Substitutions in an antibody Fv modelled against 50S ribosomal protein L5

The target was 50S ribosomal protein L5: MTMSQQVAQIKKQEIRALWESNVNLKPRLDKVVVNLSVGQAGETLQKAASVLEEMCGQKPSLVSAKKSIKEFNIRKGEKIAAVVTLRGDKAVEFIKRAMVEHDFKILRRSFDNAGNVSWGVKEHINIPGMKYNPDIGIFGFEITCKIVRPGQRVRVRKIRPSRIAKTQYVTKQEAILFMEDTFKAEVVDVIEVNLY

The starting Fv, numbered sequentially along each chain, was: VH: EVQLVESGGNLVQPGGSLRLSCEVSGFTFRRLRMSWVRQAPGQGLEWLSIIRNDGTTYYAESVKDRFTISRPDSKNTLYLQMNSLRAEDTGTYFCARGSKDIPWVMAVWGQGTTVTVSS VL: DIQMTQSPSSLSASVGDRVTITCQASQDILVLLNWYQQKPGKAPKLLIYGASSLHTGVSSKFSGSGSGTHFTLTISSLQPEDIATYYCQQYYGPEWSFGGGTKVEIK

Computed backbone of the complex, before any changes:
Amino acid sequence: MTMSQQVAQIKKQEIRALWESNVNLKPRLDKVVVNLSVGQAGETLQKAASVLEEMCGQKPSLVSAKKSIKEFNIRKGEKIAAVVTLRGDKAVEFIKRAMVEHDFKILRRSFDNAGNVSWGVKEHINIPGMKYNPDIGIFGFEITCKIVRPGQRVRVRKIRPSRIAKTQYVTKQEAILFMEDTFKAEVVDVIEVNLY
Amino acid sequence: EVQLVESGGNLVQPGGSLRLSCEVSGFTFRRLRMSWVRQAPGQGLEWLSIIRNDGTTYYAESVKDRFTISRPDSKNTLYLQMNSLRAEDTGTYFCARGSKDIPWVMAVWGQGTTVTVSS
Amino acid sequence: DIQMTQSPSSLSASVGDRVTITCQASQDILVLLNWYQQKPGKAPKLLIYGASSLHTGVSSKFSGSGSGTHFTLTISSLQPEDIATYYCQQYYGPEWSFGGGTKVEIK
């Protein structure tokens, strides 16, 4: 274990100790949004919706384009995507399956500073439990996890209150640690591909 | 119909090196996960390594840093480069692949090639 | 680093018997477990994937069940052609692993 890795482990242990000292600071998984954008209405969107329903165990919502986009031949109001929002145990179990497909790797840059992490899956058939159906085809989709704190207000410092903003957001470091501890994620800076 | 044929098994001295090949015949539009699995004489199956469709590789701890799995894009051949061979590496080596319908399992297996490491 | 423990390591049963083999994972692996049959001198053959799904072309006398950490393979009526060693294999982690195997013989 390198010196840099030792420092990172100490920092993670400090965050865990903070969570243990105050349960209201410990993050939880709020929701998982699974978005399958097709960019067109009709039979293709219906097939995409059926895949998403089978994969997630919940009926998706169809999402309309909010404005016309000439470059993609999309008209305002056209249904162009299917979305499922998963909560509770369904959300946790879906992420566990998705981590298997992704070999438990998440890019560090996929995390934001507000408790969100997103990544794409190129082929739905690689999610454990899904099968290839030639009549439906293959779809890619995006997964977004929202990680939150149990809703305690951050108190402003009494000495300099005008500079202290309230924040209830989970930090990037906390979100990374949460995904590592809960889902066995390995957060990396690059994904190396063996070309030979 | 997809077939896998291993080759390159041989008698080798401890500390030596050997490269196994697994040729894939039959037509396929997509690369699938492929694995190497070995079986010592009279023993159970031991998973060794996997290469995914995107080229990502994983290894069992017992062979990490000694064995290298590879699958060049220009060939229908999976390789296992084995270095620093030990007597406990003796066994039959299988390659295995997922099927189109269930790409995350070892649905298709080769017949195996035998490696013997002894003085 | 997921360890798979099979039991029994071997068993002997009569033709027509119902045979049950168990497999235990060192951690929760959902239903991400496969069963393989290996006859003497042959390559392994996939029987069941995803804990309970029968692979194409496999006899329905084989069935699988379980989730989490405890899994079973059942042979409803043992026949001489079922003499083999049976392995479970997890595919939950990035590093896969087999159980130690269960050798099935006829009395």

Nobody measured binding here; every structure and outcome came from a computational prediction.

The first variant combined heavy-chain G55Q and T57S with light-chain Y92F and G93I. The starting design had no reliable placement on the target, so the old residues had no identifiable partners. Predicted binding was reduced. The variant found no settled position either, leaving no contacts to explain why.

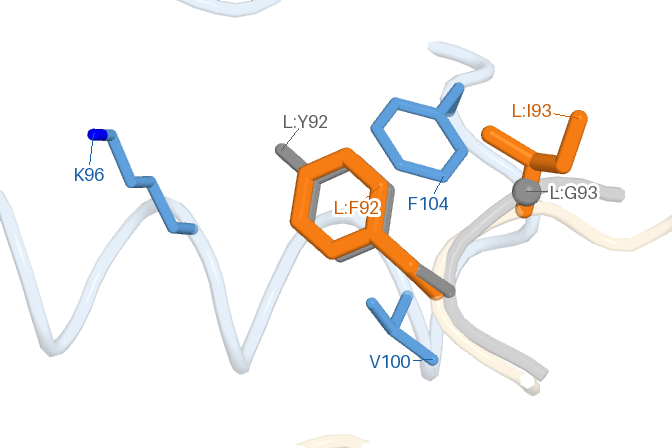
Light-chain Y92F and G93I with target Lys96, Val100 and Phe104, showing old side chains in gray, new ones in orange and target residues in blue. Here and below, any dashes link polar atoms that lie close in one sampled model; the description keeps to bonds found in a majority of the models.

The second variant, again from the unplaced start, carried heavy-chain R33I and light-chain L32I, Y92L and P94L. These were predicted to impair binding. Aliphatic side chains at all four positions produced no dependable interface.

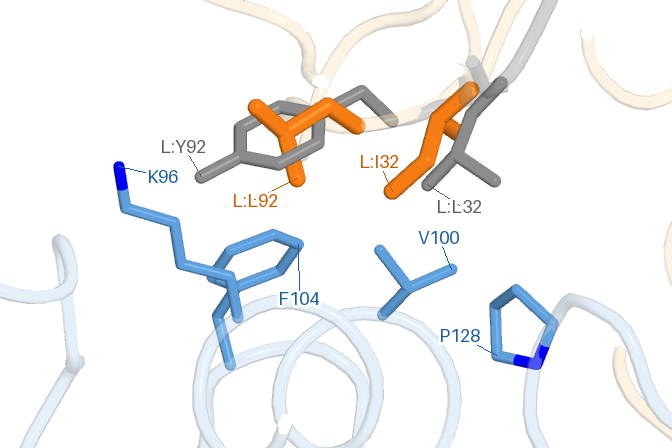
Light-chain Y92L and L32I with target Lys96, Val100, Phe104 and Pro128.

Next came heavy-chain R52N alone, in CDR-H2, where the arginine had no known partner. Predicted binding was reduced. The placement remained uncertain, though the result suggested that a long, positive side chain was useful here.

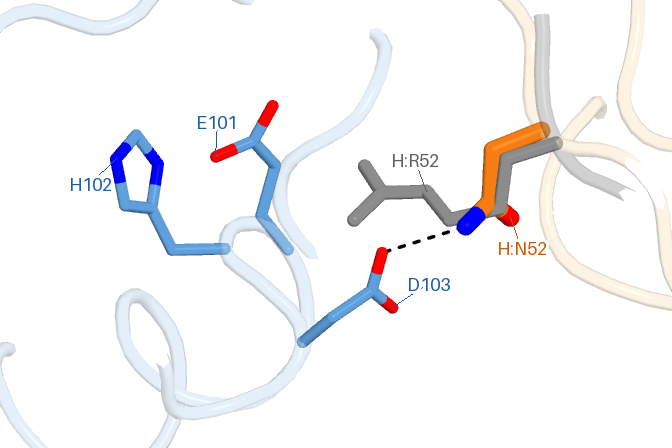
Heavy-chain R52N with target Glu101, His102 and Asp103.

Light-chain Y92H and P94Q put more polar residues at two CDR-L3 positions, likewise without assigned contacts. The pair was predicted to impair binding. With still no trustworthy complex, the cause was unclear, and the start remained the working design.

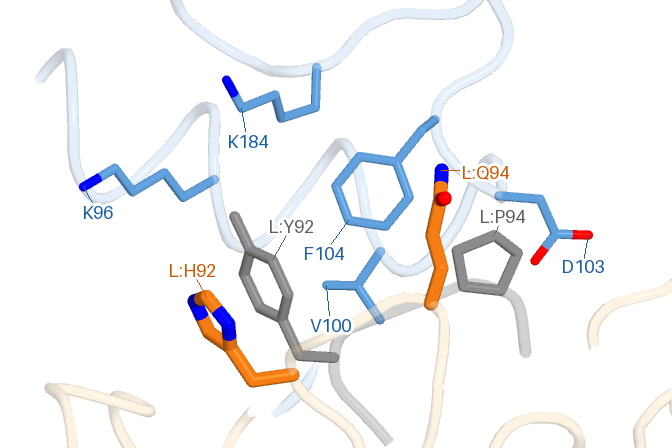
Light-chain Y92H and P94Q with target Val100, Asp103 and Phe104.

Heavy-chain Y58Q exchanged a CDR-H2 tyrosine, also without a defined partner, for a flexible amide. Predicted binding was greatly improved, and this became the working design. The Fv now took a definite position, with heavy-chain Gln58 at the edge of target Asp103. An amide can donate a hydrogen bond to a carboxylate, but so light a contact hardly explained the gain. The substitution may have helped the whole interface settle.

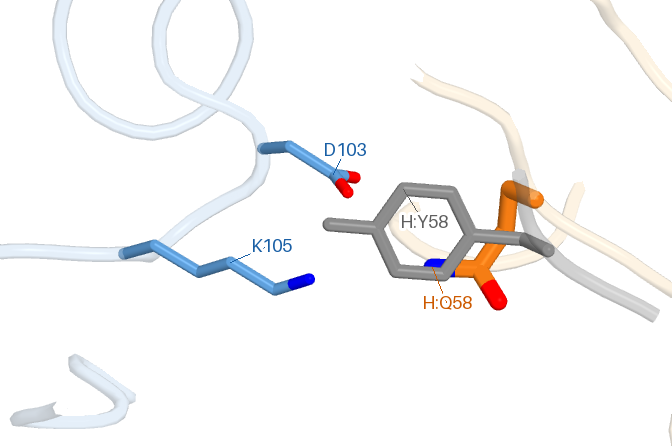
Heavy-chain Y58Q with target Asp103 and Lys105.

The following variant brought in heavy-chain F29Y, R33Y and G55D with light-chain L30F. Heavy-chain Phe29 had no lasting contact, Arg33 hydrogen-bonded to target Asn126, and Gly55 paired backbone to backbone with target Asn194. Light-chain Leu30 lay against target Lys96. Predicted binding was sharply reduced, and the defined placement vanished. Disturbing three contact sites at once was probably too much, though no single substitution could be blamed.

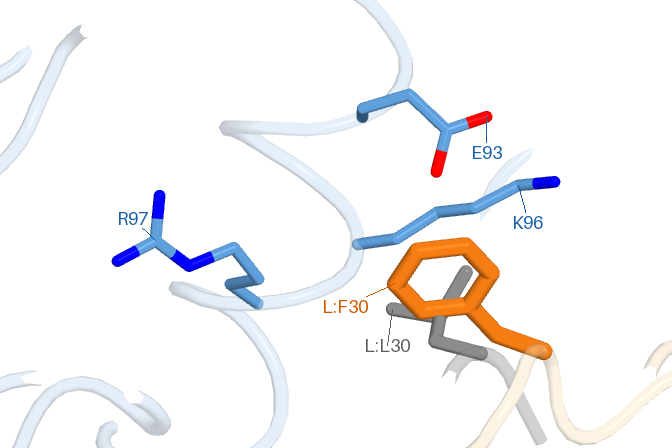
Light-chain L30F with target Glu93, Lys96 and Arg97.

Heavy-chain T56A and K100N were then combined with light-chain D28S and G93D. Heavy-chain Thr56 had grazed target residues 191 to 193, and Lys100 had rested on target Tyr132. Light-chain Asp28 had formed a salt bridge with target Lys96, while Gly93 brushed target Phe104. The set was predicted to impair binding severely. Light-chain Asp93 gained a salt bridge to target Lys184, and heavy-chain Ala56 just reached target Asp103. However, the new asparagine and serine held nothing, and the backbone bond to target Asn194 disappeared. One new ion pair apparently could not offset those losses.

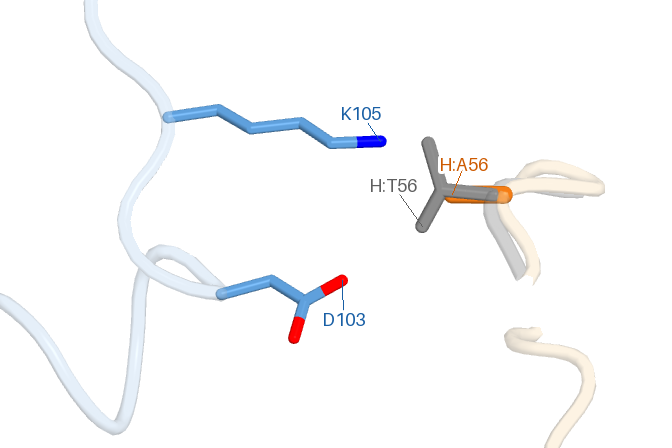
Heavy-chain T56A with target Asp103 and Lys105, the old binder overlaid on the new pose.

Another variant carried heavy-chain R33T, R52K and N53Y with light-chain Q27Y. Heavy-chain Arg33 had bonded to target Asn126, Arg52 had made a salt bridge with target Asp103, and Asn53 had skimmed target Glu123 and Asn126. Light-chain Gln27 had hydrogen-bonded to target Lys184. Predicted binding was reduced, despite several new contacts. Heavy-chain Lys52 kept the salt bridge and added bonds to the target backbone, Tyr53 bonded to target Glu101, and light-chain Tyr27 bonded to the backbone of target Thr182. But heavy-chain Thr33 lost touch, and the unchanged Trp104 in CDR-H3 lost its packing on target Val100 and Glu101 and its bond to the Asn126 backbone. That central grip may have mattered more than the additions.

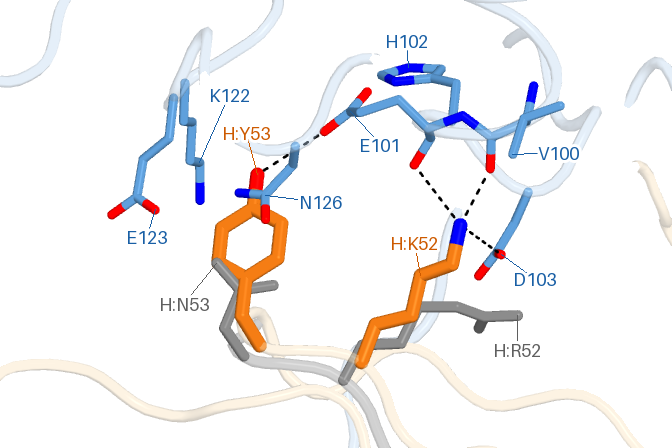
Heavy-chain R52K and N53Y with target Glu101, Asp103, Glu123 and Asn126.

Heavy-chain D54E and T56S came with light-chain L32K and Y49V. The two heavy-chain residues had only fringe contacts around target Val193. Light-chain Leu32 had packed against target Val100 and Pro128, and the framework residue Tyr49 had both packed against and hydrogen-bonded to target Lys131. Predicted binding was greatly reduced, and no reliable placement survived. The light-chain pair seemed the likelier cause, since lysine brought a charge to a nonpolar patch and valine lacked tyrosine's reach and hydroxyl.

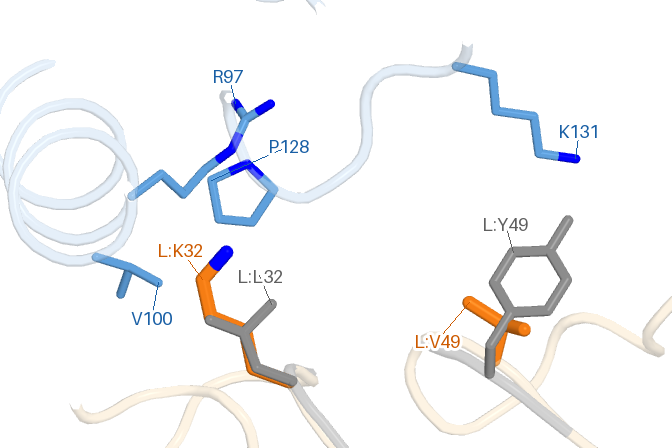
Light-chain L32K and Y49V with target Val100, Pro128 and Lys131, the variant overlaid on the earlier design's pose.

In CDR-H3, heavy-chain K100E and W104Y were made together. Lys100 had leaned on target Tyr132, while Trp104 had covered target Val100, Glu101, Asn126 and Pro128 and bonded to the Asn126 backbone. The pair was predicted to improve binding and entered the working design. Heavy-chain Tyr104 kept those contacts except Glu101, whereas Glu100 only brushed target Tyr132. The light-chain bond to target Lys184 passed from Gln27 to the Gly93 backbone, and heavy-chain Ile102 left target Lys131. Tyrosine, like tryptophan, offers a ring and a hydrogen-bond donor, which probably let it fill the same role, but the contacts did not explain the gain.

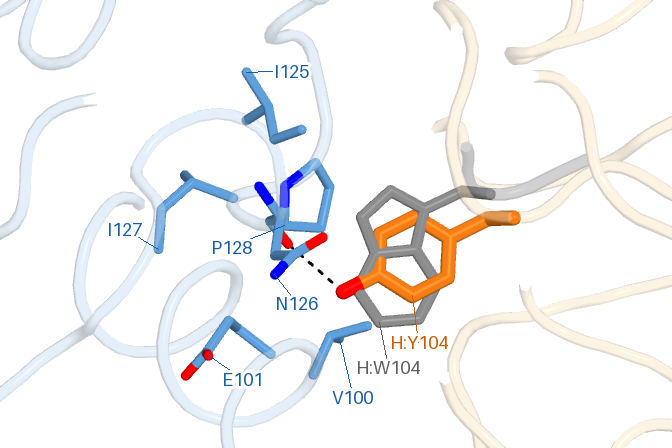
Heavy-chain W104Y with target Val100, Glu101, Asn126 and Pro128.

Heavy-chain E100Y then replaced the glutamate that skimmed target Tyr132. Predicted binding was essentially unchanged, and glutamate stayed. The tyrosine made only glancing contact with target Ile125 and Tyr132, suggesting that this position needed neither a negative charge nor a ring.

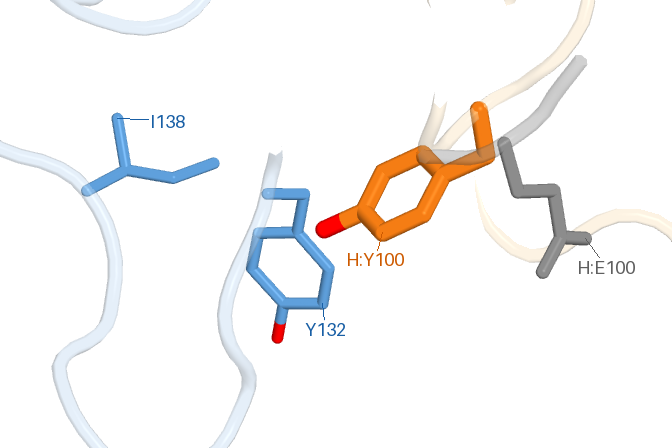
Heavy-chain E100Y with target Tyr132 and Ile138.

The next variant joined heavy-chain R52K, D54S and Q58N with light-chain H55Q. Heavy-chain Arg52 had packed against target Asp103 and formed a salt bridge with it, Gln58 by now hydrogen-bonded to the same aspartate, and Asp54 grazed target Val193. Light-chain His55 had no persistent partner. Predicted binding was improved, and all four joined the working design. Heavy-chain Lys52 and Asn58 preserved the salt bridge and hydrogen bond, Ser54 remained marginal, and light-chain Gln55 touched nothing steadily. Heavy-chain Ile102 returned to target Lys131 and light-chain Pro94 packed against target Asp103, although the light-chain Gly93 bond was lost. Shorter side chains around the aspartate may have allowed a closer fit, but none was tested alone.

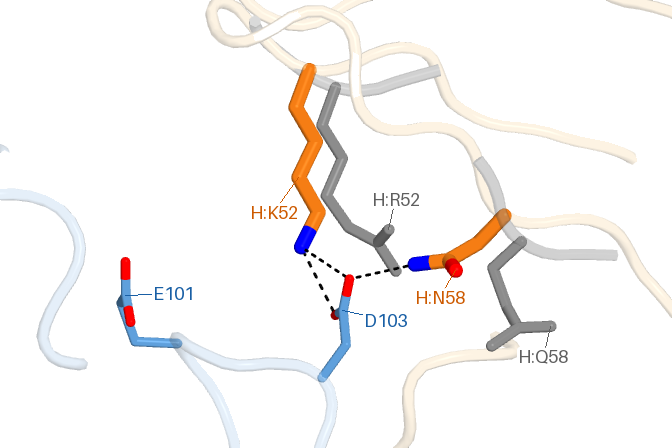
Heavy-chain R52K and Q58N with target Glu101 and Asp103.

Heavy-chain S54R, N58Q and D101S were tried with light-chain L30Q. Heavy-chain Ser54 had brushed target Val193, Asn58 had bonded to target Asp103, and Asp101 had paired backbones with target Tyr132. Light-chain Leu30 had rested on target Lys96. Together they were predicted to impair binding. Heavy-chain Arg54 made a salt bridge with target Glu123 but sat close to the like charge of target Lys122. Heavy-chain Ser101 kept the backbone bond, while Gln58 lost target Asp103 and Ile102 lost target Lys131. Light-chain Gln30 traded packing for hydrogen bonds to target Glu93. Repulsion and the lost contacts plausibly outweighed the new bonds.

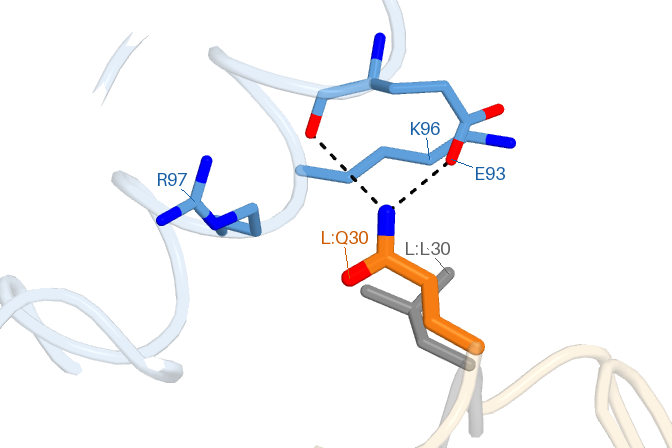
Light-chain L30Q with target Glu93, Lys96 and Arg97.

Heavy-chain G55R and N58Y altered the residues bonded to the target's Asn194 backbone and Asp103, respectively. Predicted binding was about the same, and neither was kept. Heavy-chain Arg55 exchanged the backbone bond for packing on target Leu195, while Tyr58 both bonded to and packed against target Asp103. The original tyrosine could therefore fit in this setting, so the earlier benefit of removing it probably depended on its neighbours.

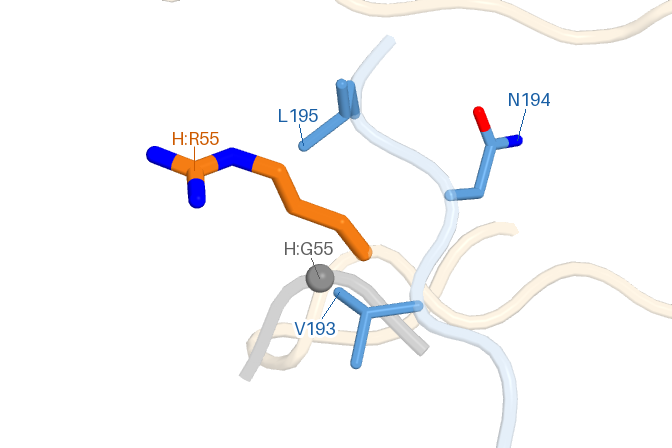
Heavy-chain G55R with target Val193, Asn194 and Leu195.

Heavy-chain I51S shrank a CDR-H2 residue that just reached target Tyr196. This left predicted binding essentially unchanged and was not carried forward. Serine made no stable contact, implying that the isoleucine's touch had contributed little.

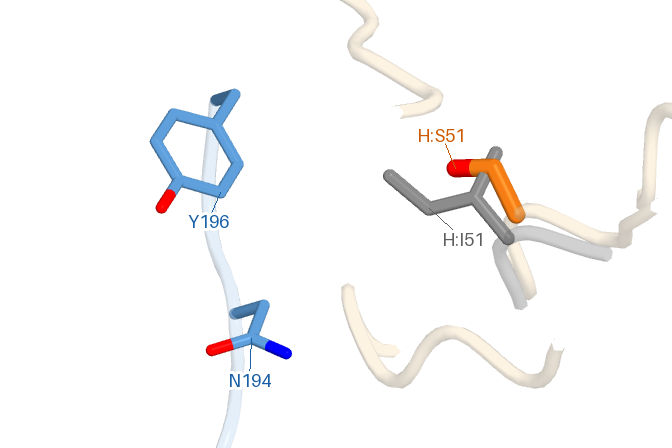
Heavy-chain I51S with target Asn194 and Tyr196.

Heavy-chain R33H, I51T and T57Q were combined with light-chain L30E. Heavy-chain Arg33 had bonded to target Asn126, Ile51 and Thr57 had grazed target Tyr196 and Asn194, and light-chain Leu30 had packed against target Lys96. Predicted binding was roughly unchanged, so the working design stood. Heavy-chain His33 and Gln57 and light-chain Glu30 met the old partners only lightly, heavy-chain Thr51 met none, and Tyr104 slipped off target Val100. Heavy-chain Asn53, however, picked up a bond to target Asn126, perhaps compensating for the arginine.

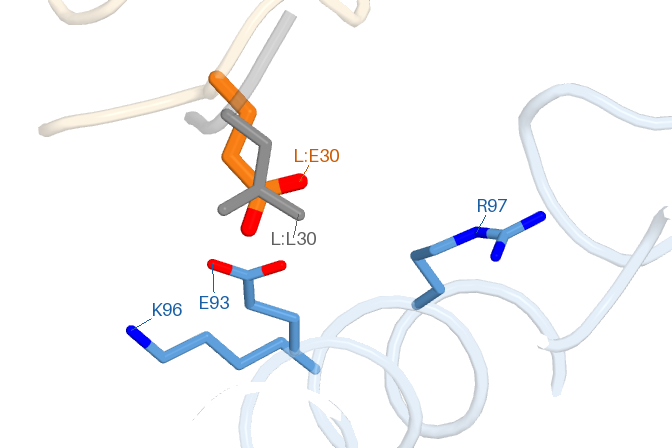
Light-chain L30E with target Glu93, Lys96 and Arg97.

Light-chain Y92S removed the CDR-L3 ring that lay against target Val100 and Phe104. Predicted binding was reduced. Serine scarcely reached either residue, and heavy-chain Asn53, Asn58 and Asp101 lost their hydrogen bonds to target Glu123, Asp103 and Tyr132, despite some new packing elsewhere. The ring probably both covered a hydrophobic patch and steadied the whole Fv.

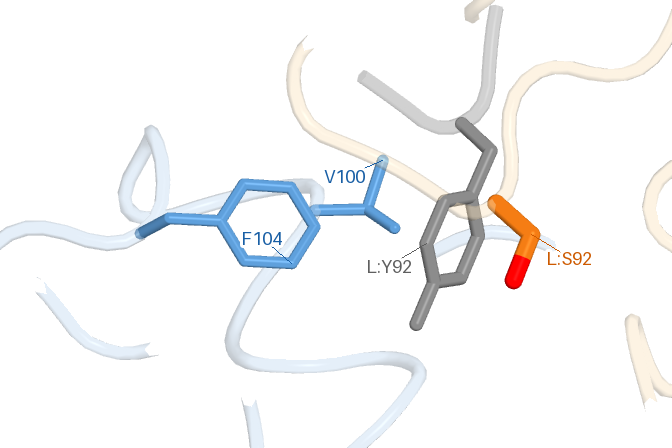
Light-chain Y92S with target Val100 and Phe104.

The best design carried heavy-chain R52K, D54S, Y58N, K100E and W104Y with light-chain H55Q. It had a confidently modelled interface, and its predicted binding was greatly improved over the start.

Its sequence was: VH: EVQLVESGGNLVQPGGSLRLSCEVSGFTFRRLRMSWVRQAPGQGLEWLSIIKNSGTTNYAESVKDRFTISRPDSKNTLYLQMNSLRAEDTGTYFCARGSEDIPYVMAVWGQGTTVTVSS VL: DIQMTQSPSSLSASVGDRVTITCQASQDILVLLNWYQQKPGKAPKLLIYGASSLQTGVSSKFSGSGSGTHFTLTISSLQPEDIATYYCQQYYGPEWSFGGGTKVEIK

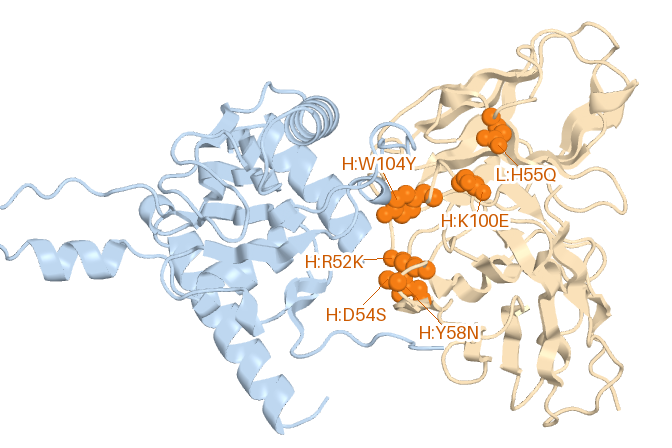
The final complex, with the target in pale blue, the binder in pale orange and side chains differing from the start as orange spheres.

Overall, the predictions favored covering target Val100, Phe104 and Pro128 with light-chain Tyr92 and Leu32 and an aromatic hydrogen-bond donor at heavy-chain 104 that reached the target's Asn126 backbone. Target Asp103 was best served by a positive side chain at heavy-chain 52 and a donor at 58, with lysine and asparagine in the best combination. Light-chain Tyr49 and heavy-chain Ile102 held target Lys131. Heavy-chain Arg33 and Asn53 bonded to target Asn126 and Glu123, while heavy-chain 55 and 101 supplied backbone bonds to target Asn194 and Tyr132. Heavy-chain 51 and 100 appeared tolerant.

The predictions argued against shrinking light-chain Tyr92 and, less firmly because the substitutions came in groups, against shrinking light-chain Tyr49, putting a charge at light-chain 32, or placing a positive side chain beside target Lys122. They favored preserving the central packing over adding polar contacts at its expense.